Designing a minibinder for an Enterobacteriaceae prophage protein

The site on this Enterobacteriaceae prophage protein mixes oily and charged side chains on a mostly helical surface. A binder must cover nonpolar patches without stranding charges away from water, all while holding its own fold. Every structure and outcome here is a model's prediction, not an experimental measurement.

Target sequence: MRDDRFNSLKQEFSGVPDDAADALSSISEIMRVAFFFLCTDERRDTGLNILDIAANYADFVTEAVLRKTTDGD

Starting binder, a 94-residue minibinder: MAFFERYSERDRAEAARLAGELLDAARSGDLALVRRRARRFRDFDRAHGGHPSPLRDVMKLLVYILLRRRNGPEAVPPEVLRRARRRLARIARQ

The two are predicted to dock like this:
């Protein structure tokens, strides 16, 4: 992942816990809300936006974990 | 079934509308509008049980993320995000 993209995600998710277990639990609940909206006619776009947040959060946590492992060497 | 089982089908549609309007307000970055829409959503949720709801906790987290996306990281302090996420994780584990 490019540094400018990671810095953008870090700004967006700064302060949100980035350990894998807590992040996956939160992502699961966010996706359930996204699914709820995706099943409505009037709010499908809302569901897509929430799913985008979940995907970006997953990208952030994945890269943050990888960089911590690399930096810890 | 977790978040929305407590609502009738008509009430689910209303919940979706109110929650969607709150998220729209958050995407716009208008804090006063977010406050007004959050009150409407909270009042609706209280009328249908008045107890903590996983939907409300997820909505808080989403609103805070959207506000930071629009207005920058200082719009919502990191401690507020950690608290909202921690409550959500606890509820998910039962």
């Amino acid at each position: 992942m490019r540094d400018d993209r990671f810095n953008s995600l870090k700004q967006e998710f700064s302060g949100v816990p980035d350990d894998a277990a807590d992040a996956l639990s939160s992502i699961s609940e966010i996706m359930r809300v996204a699914f709820f909206f995706l099943c409505t006619d009037e709010r499908r776009d809302t569901g897509l936006n929430i799913l985008d947040i979940a995907a970006n959060y997953a990208d952030f946590v994945t890269e943050a974990v990888l960089r911590k492992t690399t930096d810890g060497d | 079934m977790a978040f929305f089982e407590r609502y009738s089908e008509r009430d689910r549609a209303e919940a979706a509308r109110l929650a969607g309007e709150l998220l729209d307000a958050a995407r716009s970055g208008d804090l006063a509008l977010v406050r007004r829409r959050a009150r409407r959503f909270r009042d609706f949720d209280r009328a249908h049980g008045g107890h903590p709801s996983p939907l409300r906790d997820v909505m808080k987290l989403l609103v805070y993320i959207l506000l930071r996306r629009r207005n920058g990281p200082e719009a919502v302090p990191p401690e507020v995000l950690r608290r909202a996420r921690r409550r959500l994780a606890r509820i998910a584990r039962q």

Each round makes one edit to the parent sequence, the best binder so far.

Round 1. Is it true that F4L would leave predicted binding unaffected? Prediction: Yes, essentially unaffected. Phenylalanine and leucine at this loop position both rest against target F36, so an aromatic ring seems dispensable here. The parent sequence stays.

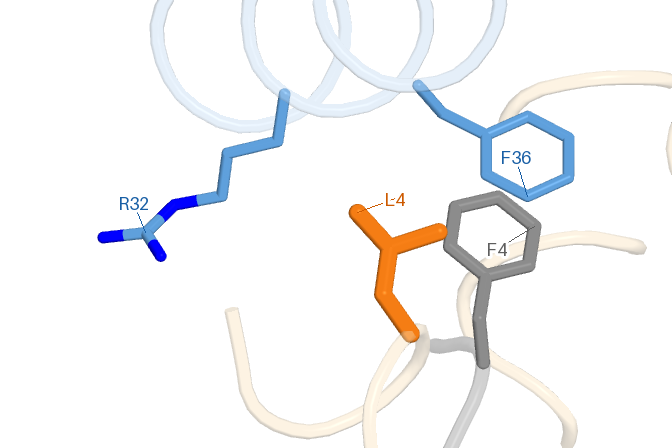
F4L near target R32 and F36, with the old side chain gray, the new one orange and target residues blue. Each close-up shows one of several predicted models, with close polar atoms joined by dashes; the description keeps to bonds found in a majority of the models.

Round 2. Does A16G strengthen modelled binding? Prediction: No, it gets much weaker. Alanine in helix 1 touches target F36, whereas glycine only grazes target F37 and R43, and several contacts elsewhere disappear. Losing the methyl group probably costs both packing and helix stability.

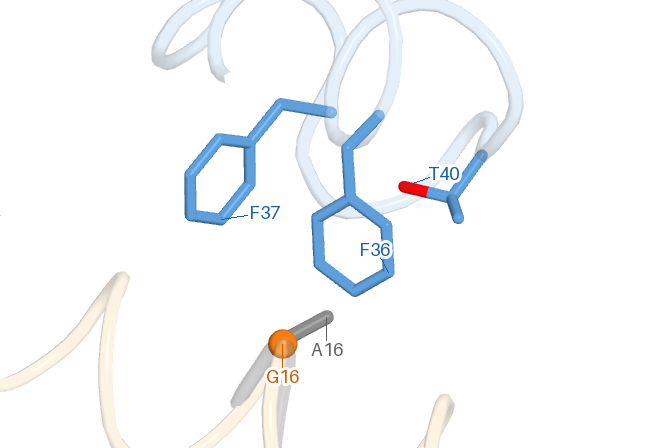
A16G with target F36, F37 and T40.

Round 3. What is the expected binding outcome of L81H? Prediction: Probably diminished binding. Leucine in helix 4 lies against target V16, but the more polar histidine merely brushes target G15. Nearby contacts rearrange, and binder R69 loses its salt bridge to target D52. This spot appears to prefer a nonpolar side chain.

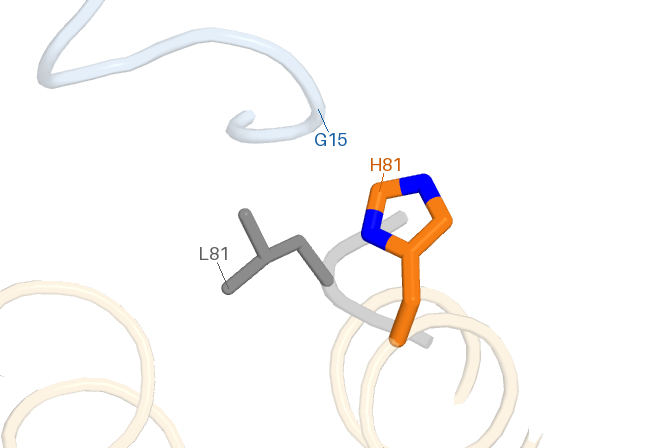
L81H near target G15, with the old binder laid onto the new pose.

Round 4. Does R69A do anything to predicted binding? Prediction: Yes, it weakens it greatly. Arginine in helix 3 forms salt bridges with target E12 and D52. Alanine has neither the reach nor the charge, which may be why no reliable complex emerges.

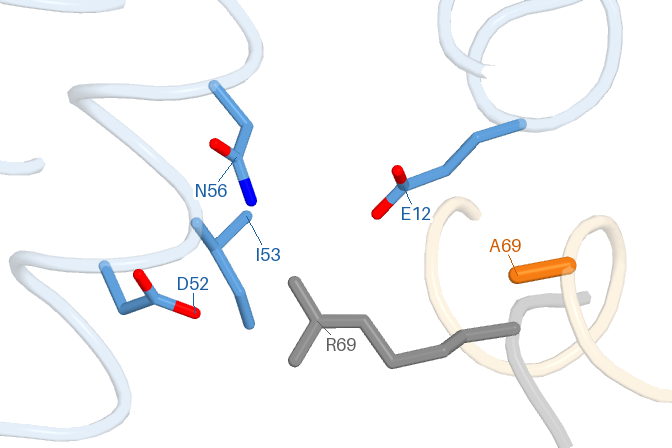
R69A with target E12, D52, I53 and N56.

Round 5. Is V58E predicted to improve or spoil binding? Prediction: It spoils it badly, leaving the binder's placement uncertain. Valine in helix 3 sits against target E29, I30 and V33. Glutamate would bring a negative charge next to two oily residues and another acid.

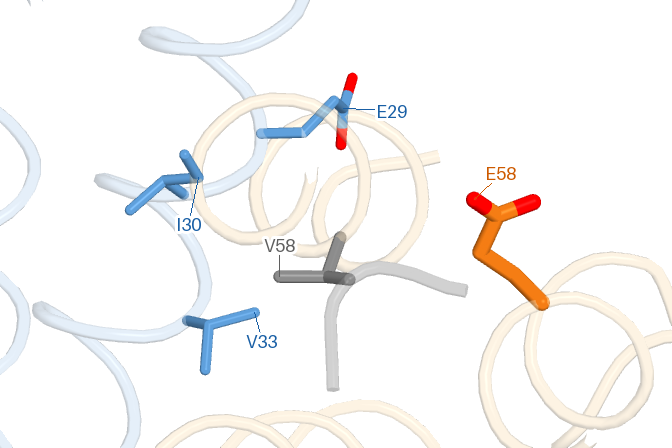
V58E laid onto the earlier pose, with target E29, I30 and V33.

Round 6. Is L66D predicted to improve on the parent sequence? Prediction: No, it is a long step backward, with no trustworthy binding arrangement. Leucine in helix 3 covers target I53. Aspartate is short, charged and a poor helix former, and any of these could contribute.

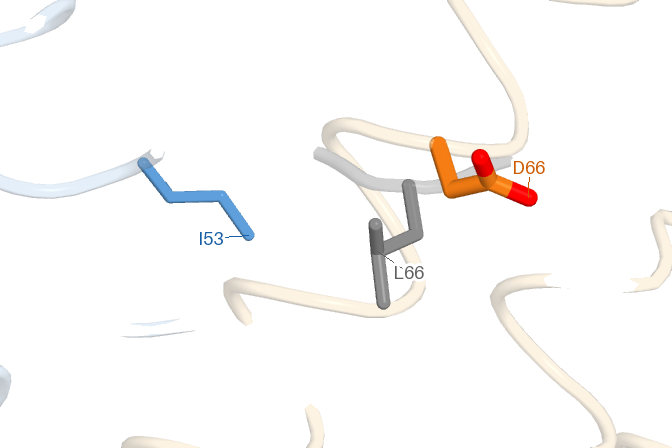
L66D laid onto the earlier pose, with target I53.

Round 7. Would L23T leave modelled binding unaffected? Prediction: No, binding would drop sharply, and the model cannot settle on a complex. Leucine in helix 1 spans target F37 and I50. The shorter, more polar threonine probably cannot fill that space.

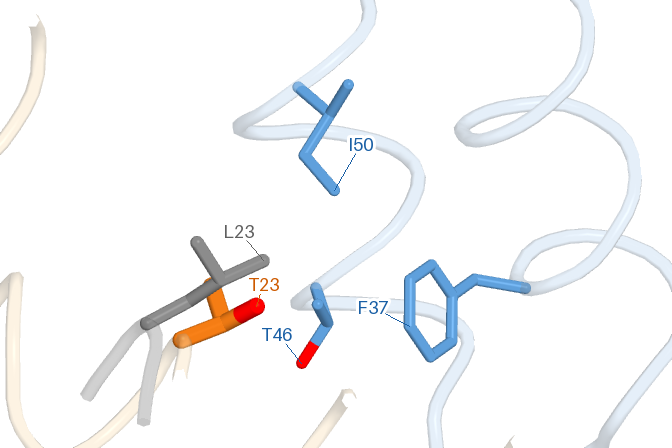
L23T with target F37, T46 and I50.

Round 8. Does L62V strengthen predicted binding? Prediction: Yes, it does. Valine in helix 3 keeps leucine's contacts with target I50 and I53, while binder L23 gains target T46 and binder L81 gains target F13. The smaller side chain may let its neighbours settle differently. L62V enters the parent sequence.

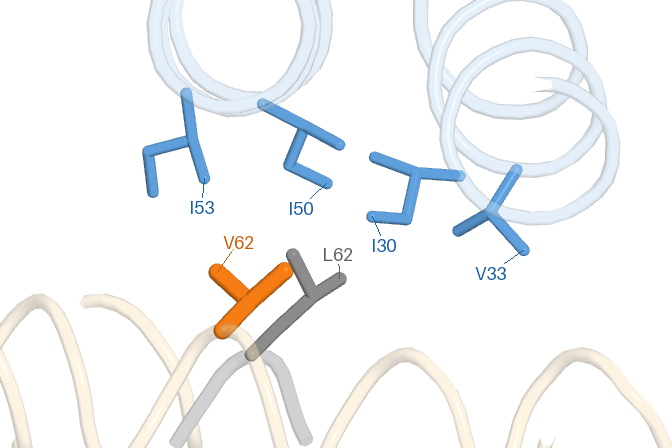
L62V with target I30, V33, I50 and I53.

Round 9. What binding outcome is expected from L55P? Prediction: Probably much diminished binding, with no dependable placement. Leucine in helix 3 touches target V33. Proline shortens that reach and lacks a backbone NH, so it may also distort the helix.

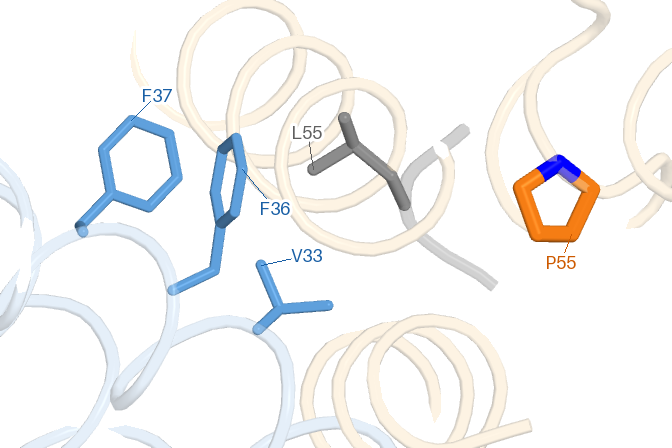
L55P laid onto the earlier pose, with target V33, F36 and F37.

Round 10. Does A19M change modelled binding at all? Prediction: Yes, it strengthens it. Alanine in helix 1 reaches only target F37, while methionine meets both F36 and F37. Its flexible, sulfur-containing chain suits aromatic rings and plausibly fills spare room. Other contacts shift, with binder V62 gaining target I30 and binder L55 loosening from target V33. A19M is carried forward.

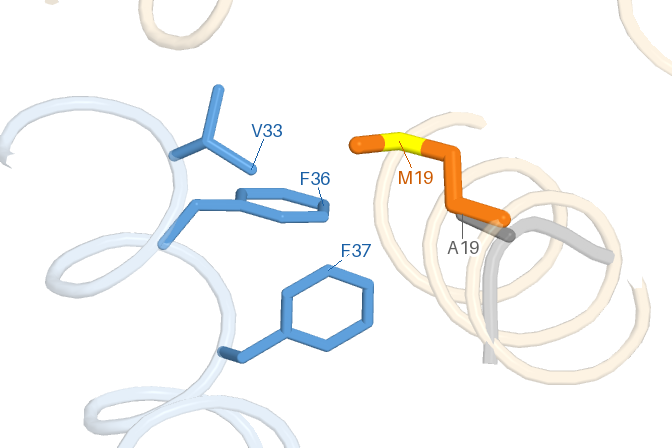
A19M with target V33, F36 and F37.

Round 11. Does M19E tend to improve or spoil predicted binding? Prediction: It spoils it severely, and no convincing complex forms. Glutamate is nearly as long as methionine but would press a charge against target F36 and F37. Length seems useful here only when it is nonpolar.

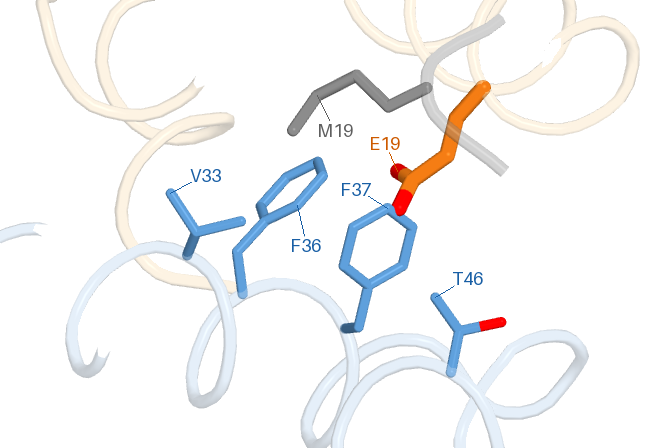
M19E laid onto the earlier pose, with target V33, F36, F37 and T46.

Round 12. Is R82L an expected improvement on the parent sequence? Prediction: No, the two are roughly equal. Either side chain in helix 4 touches target G15, suggesting that this contact does not need a charge. R82 stays.

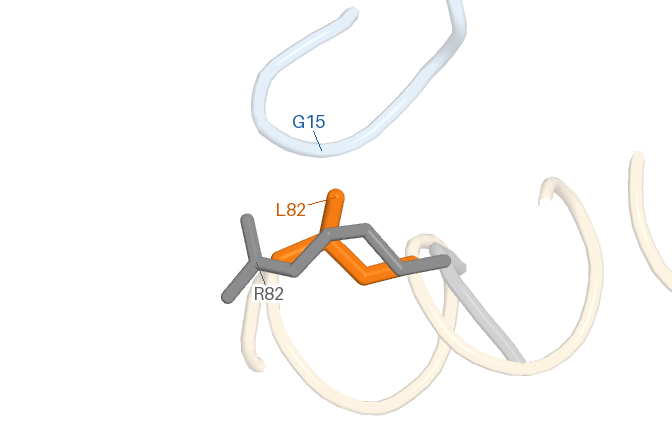
R82L with target G15.

Round 13. Is it true that F3H would leave predicted binding unaffected? Prediction: No, binding would fall steeply. This loop phenylalanine only skims target E29, and histidine makes no lasting contact. Binder P73 and P78 also lose hold of target Q11 and S14. The small local change does not explain so large a drop.

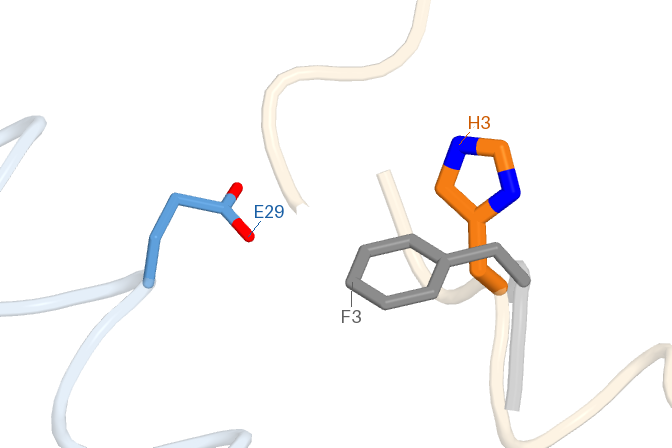
F3H with target E29.

Round 14. Does F4M strengthen modelled binding? Prediction: No, it gets far weaker. In this parent sequence, the loop phenylalanine meets target V33 and F36. Methionine keeps only F36, and binder L23 slips off target I50. Leucine was tolerated in an earlier background, so methionine's flexibility or the changed surroundings may matter more than the missing ring.

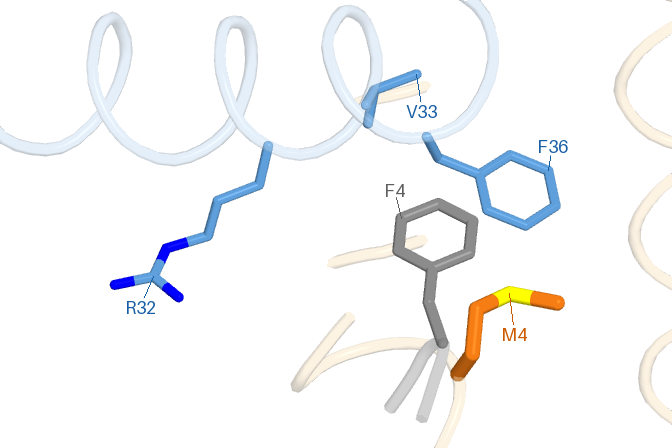
F4M with target R32, V33 and F36.

Round 15. What is the expected effect of L55V on binding? Prediction: Probably diminished binding. Leucine now has only a glancing contact with target V33, and valine has no steady one. Since valine and proline both suit helices less well than leucine, this position may help support helix 3.

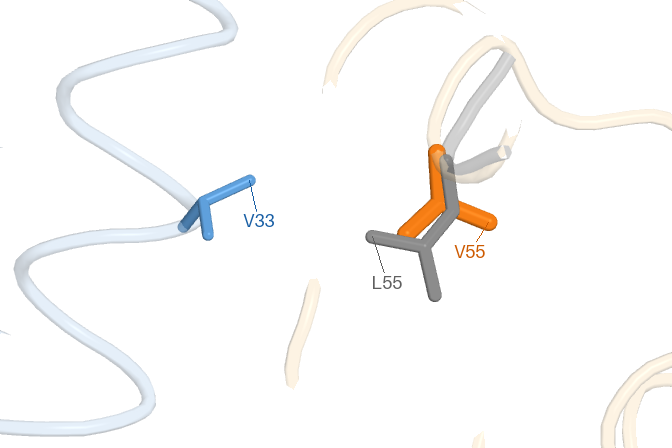
L55V with target V33.

Round 16. Does P78N do anything to predicted binding? Prediction: Yes, it weakens it. Proline in helix 4 rests on target S14. Asparagine adds a hydrogen bond to S14 and touches target G15, but binder R68 and L81 lose their packing against those two residues, respectively. The new bond apparently fails to repay that loss, or the loss of proline's rigidity.

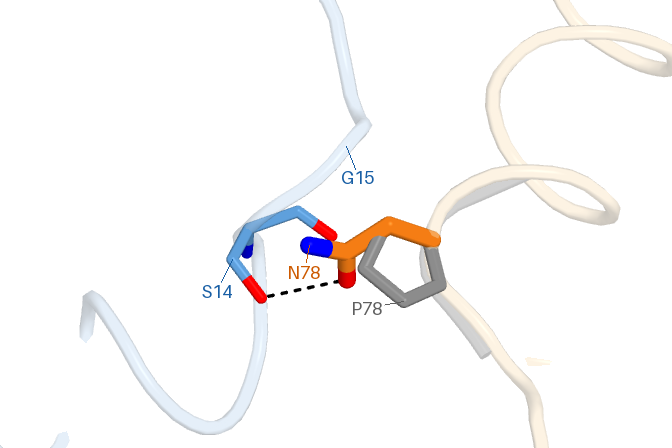
P78N with target S14 and G15.

Round 17. Is R68A predicted to help or harm binding? Prediction: It harms it greatly, leaving the complex ill defined. Arginine in helix 3 hydrogen bonds to the backbone of target Q11, E12 and S14. Alanine's methyl group cannot make those bonds, so a polar anchor is probably lost.

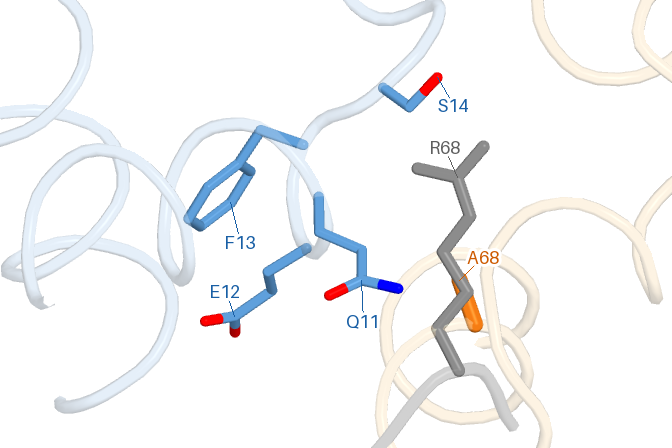
R68A with target Q11, E12, F13 and S14.

Round 18. Is V58E predicted to improve on the current parent sequence? Prediction: No, it is again a large step backward, without a reliable placement. Valine here contacts target E29 and I30. Charge repulsion and the cost of burying an acid remain the likely causes.

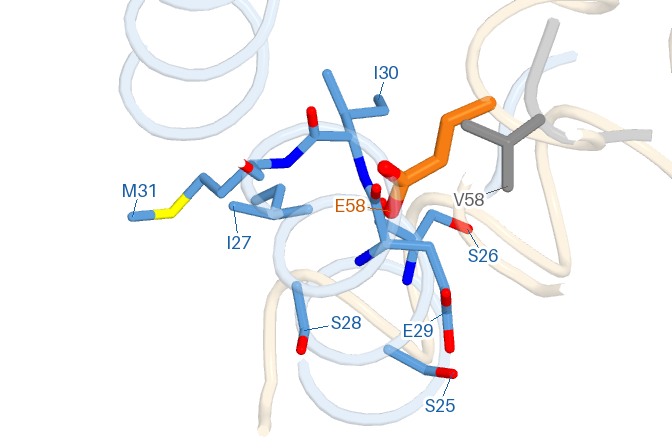
V58E laid onto the earlier pose, with target residues S25 through M31, including E29 and I30.

Round 19. Would V62L leave modelled binding unaffected? Prediction: No, binding would rise. Valine in helix 3 touches target I30 and I50, and leucine adds target V33 and I53. This reverses round 8, but with M19 now present, suggesting that the preferred size at position 62 depends on the surrounding packing. V62L is kept.

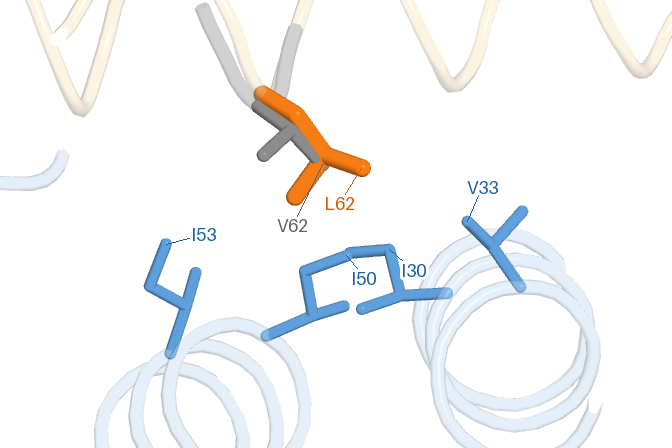
V62L with target I30, V33, I50 and I53.

The best design overall is this binder: MAFFERYSERDRAEAARLMGELLDAARSGDLALVRRRARRFRDFDRAHGGHPSPLRDVMKLLVYILLRRRNGPEAVPPEVLRRARRRLARIARQ

It differs from the start only by A19M, yet is predicted to bind far better, with a confidently modelled interface.

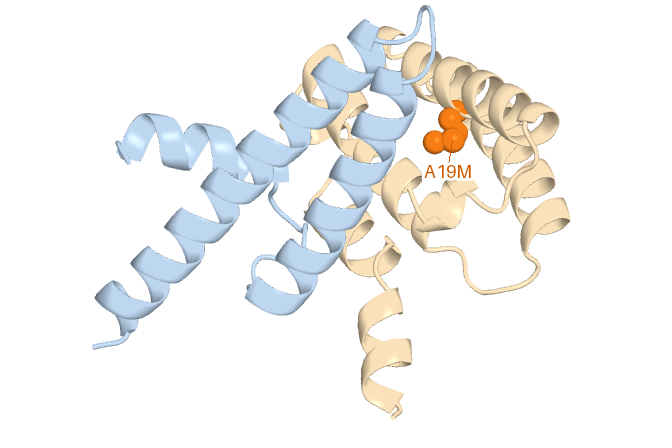
The final complex, with the target pale blue, the binder pale orange and the side chain that differs from the start as orange spheres.

The predictions favor a nonpolar core held by two arginines. On binder helix 1, A16, M19 and L23 cover target F36, F37 and I50, with a long, uncharged side chain preferred at 19. On helix 3, V58, L62 and L66 supply aliphatic packing against target I30, V33, I50 and I53, with leucine preferred at 62 once M19 is present. Binder R68 donates hydrogen bonds to the target backbone, and R69 pairs with target E12 and D52.

Around that core, the predictions favor keeping binder F3, F4, L55, P78 and L81, while position 82 accepts arginine or leucine. They argue against acids at 19, 58 and 66, glycine at 16, threonine at 23, and trimming R68 or R69 to alanine.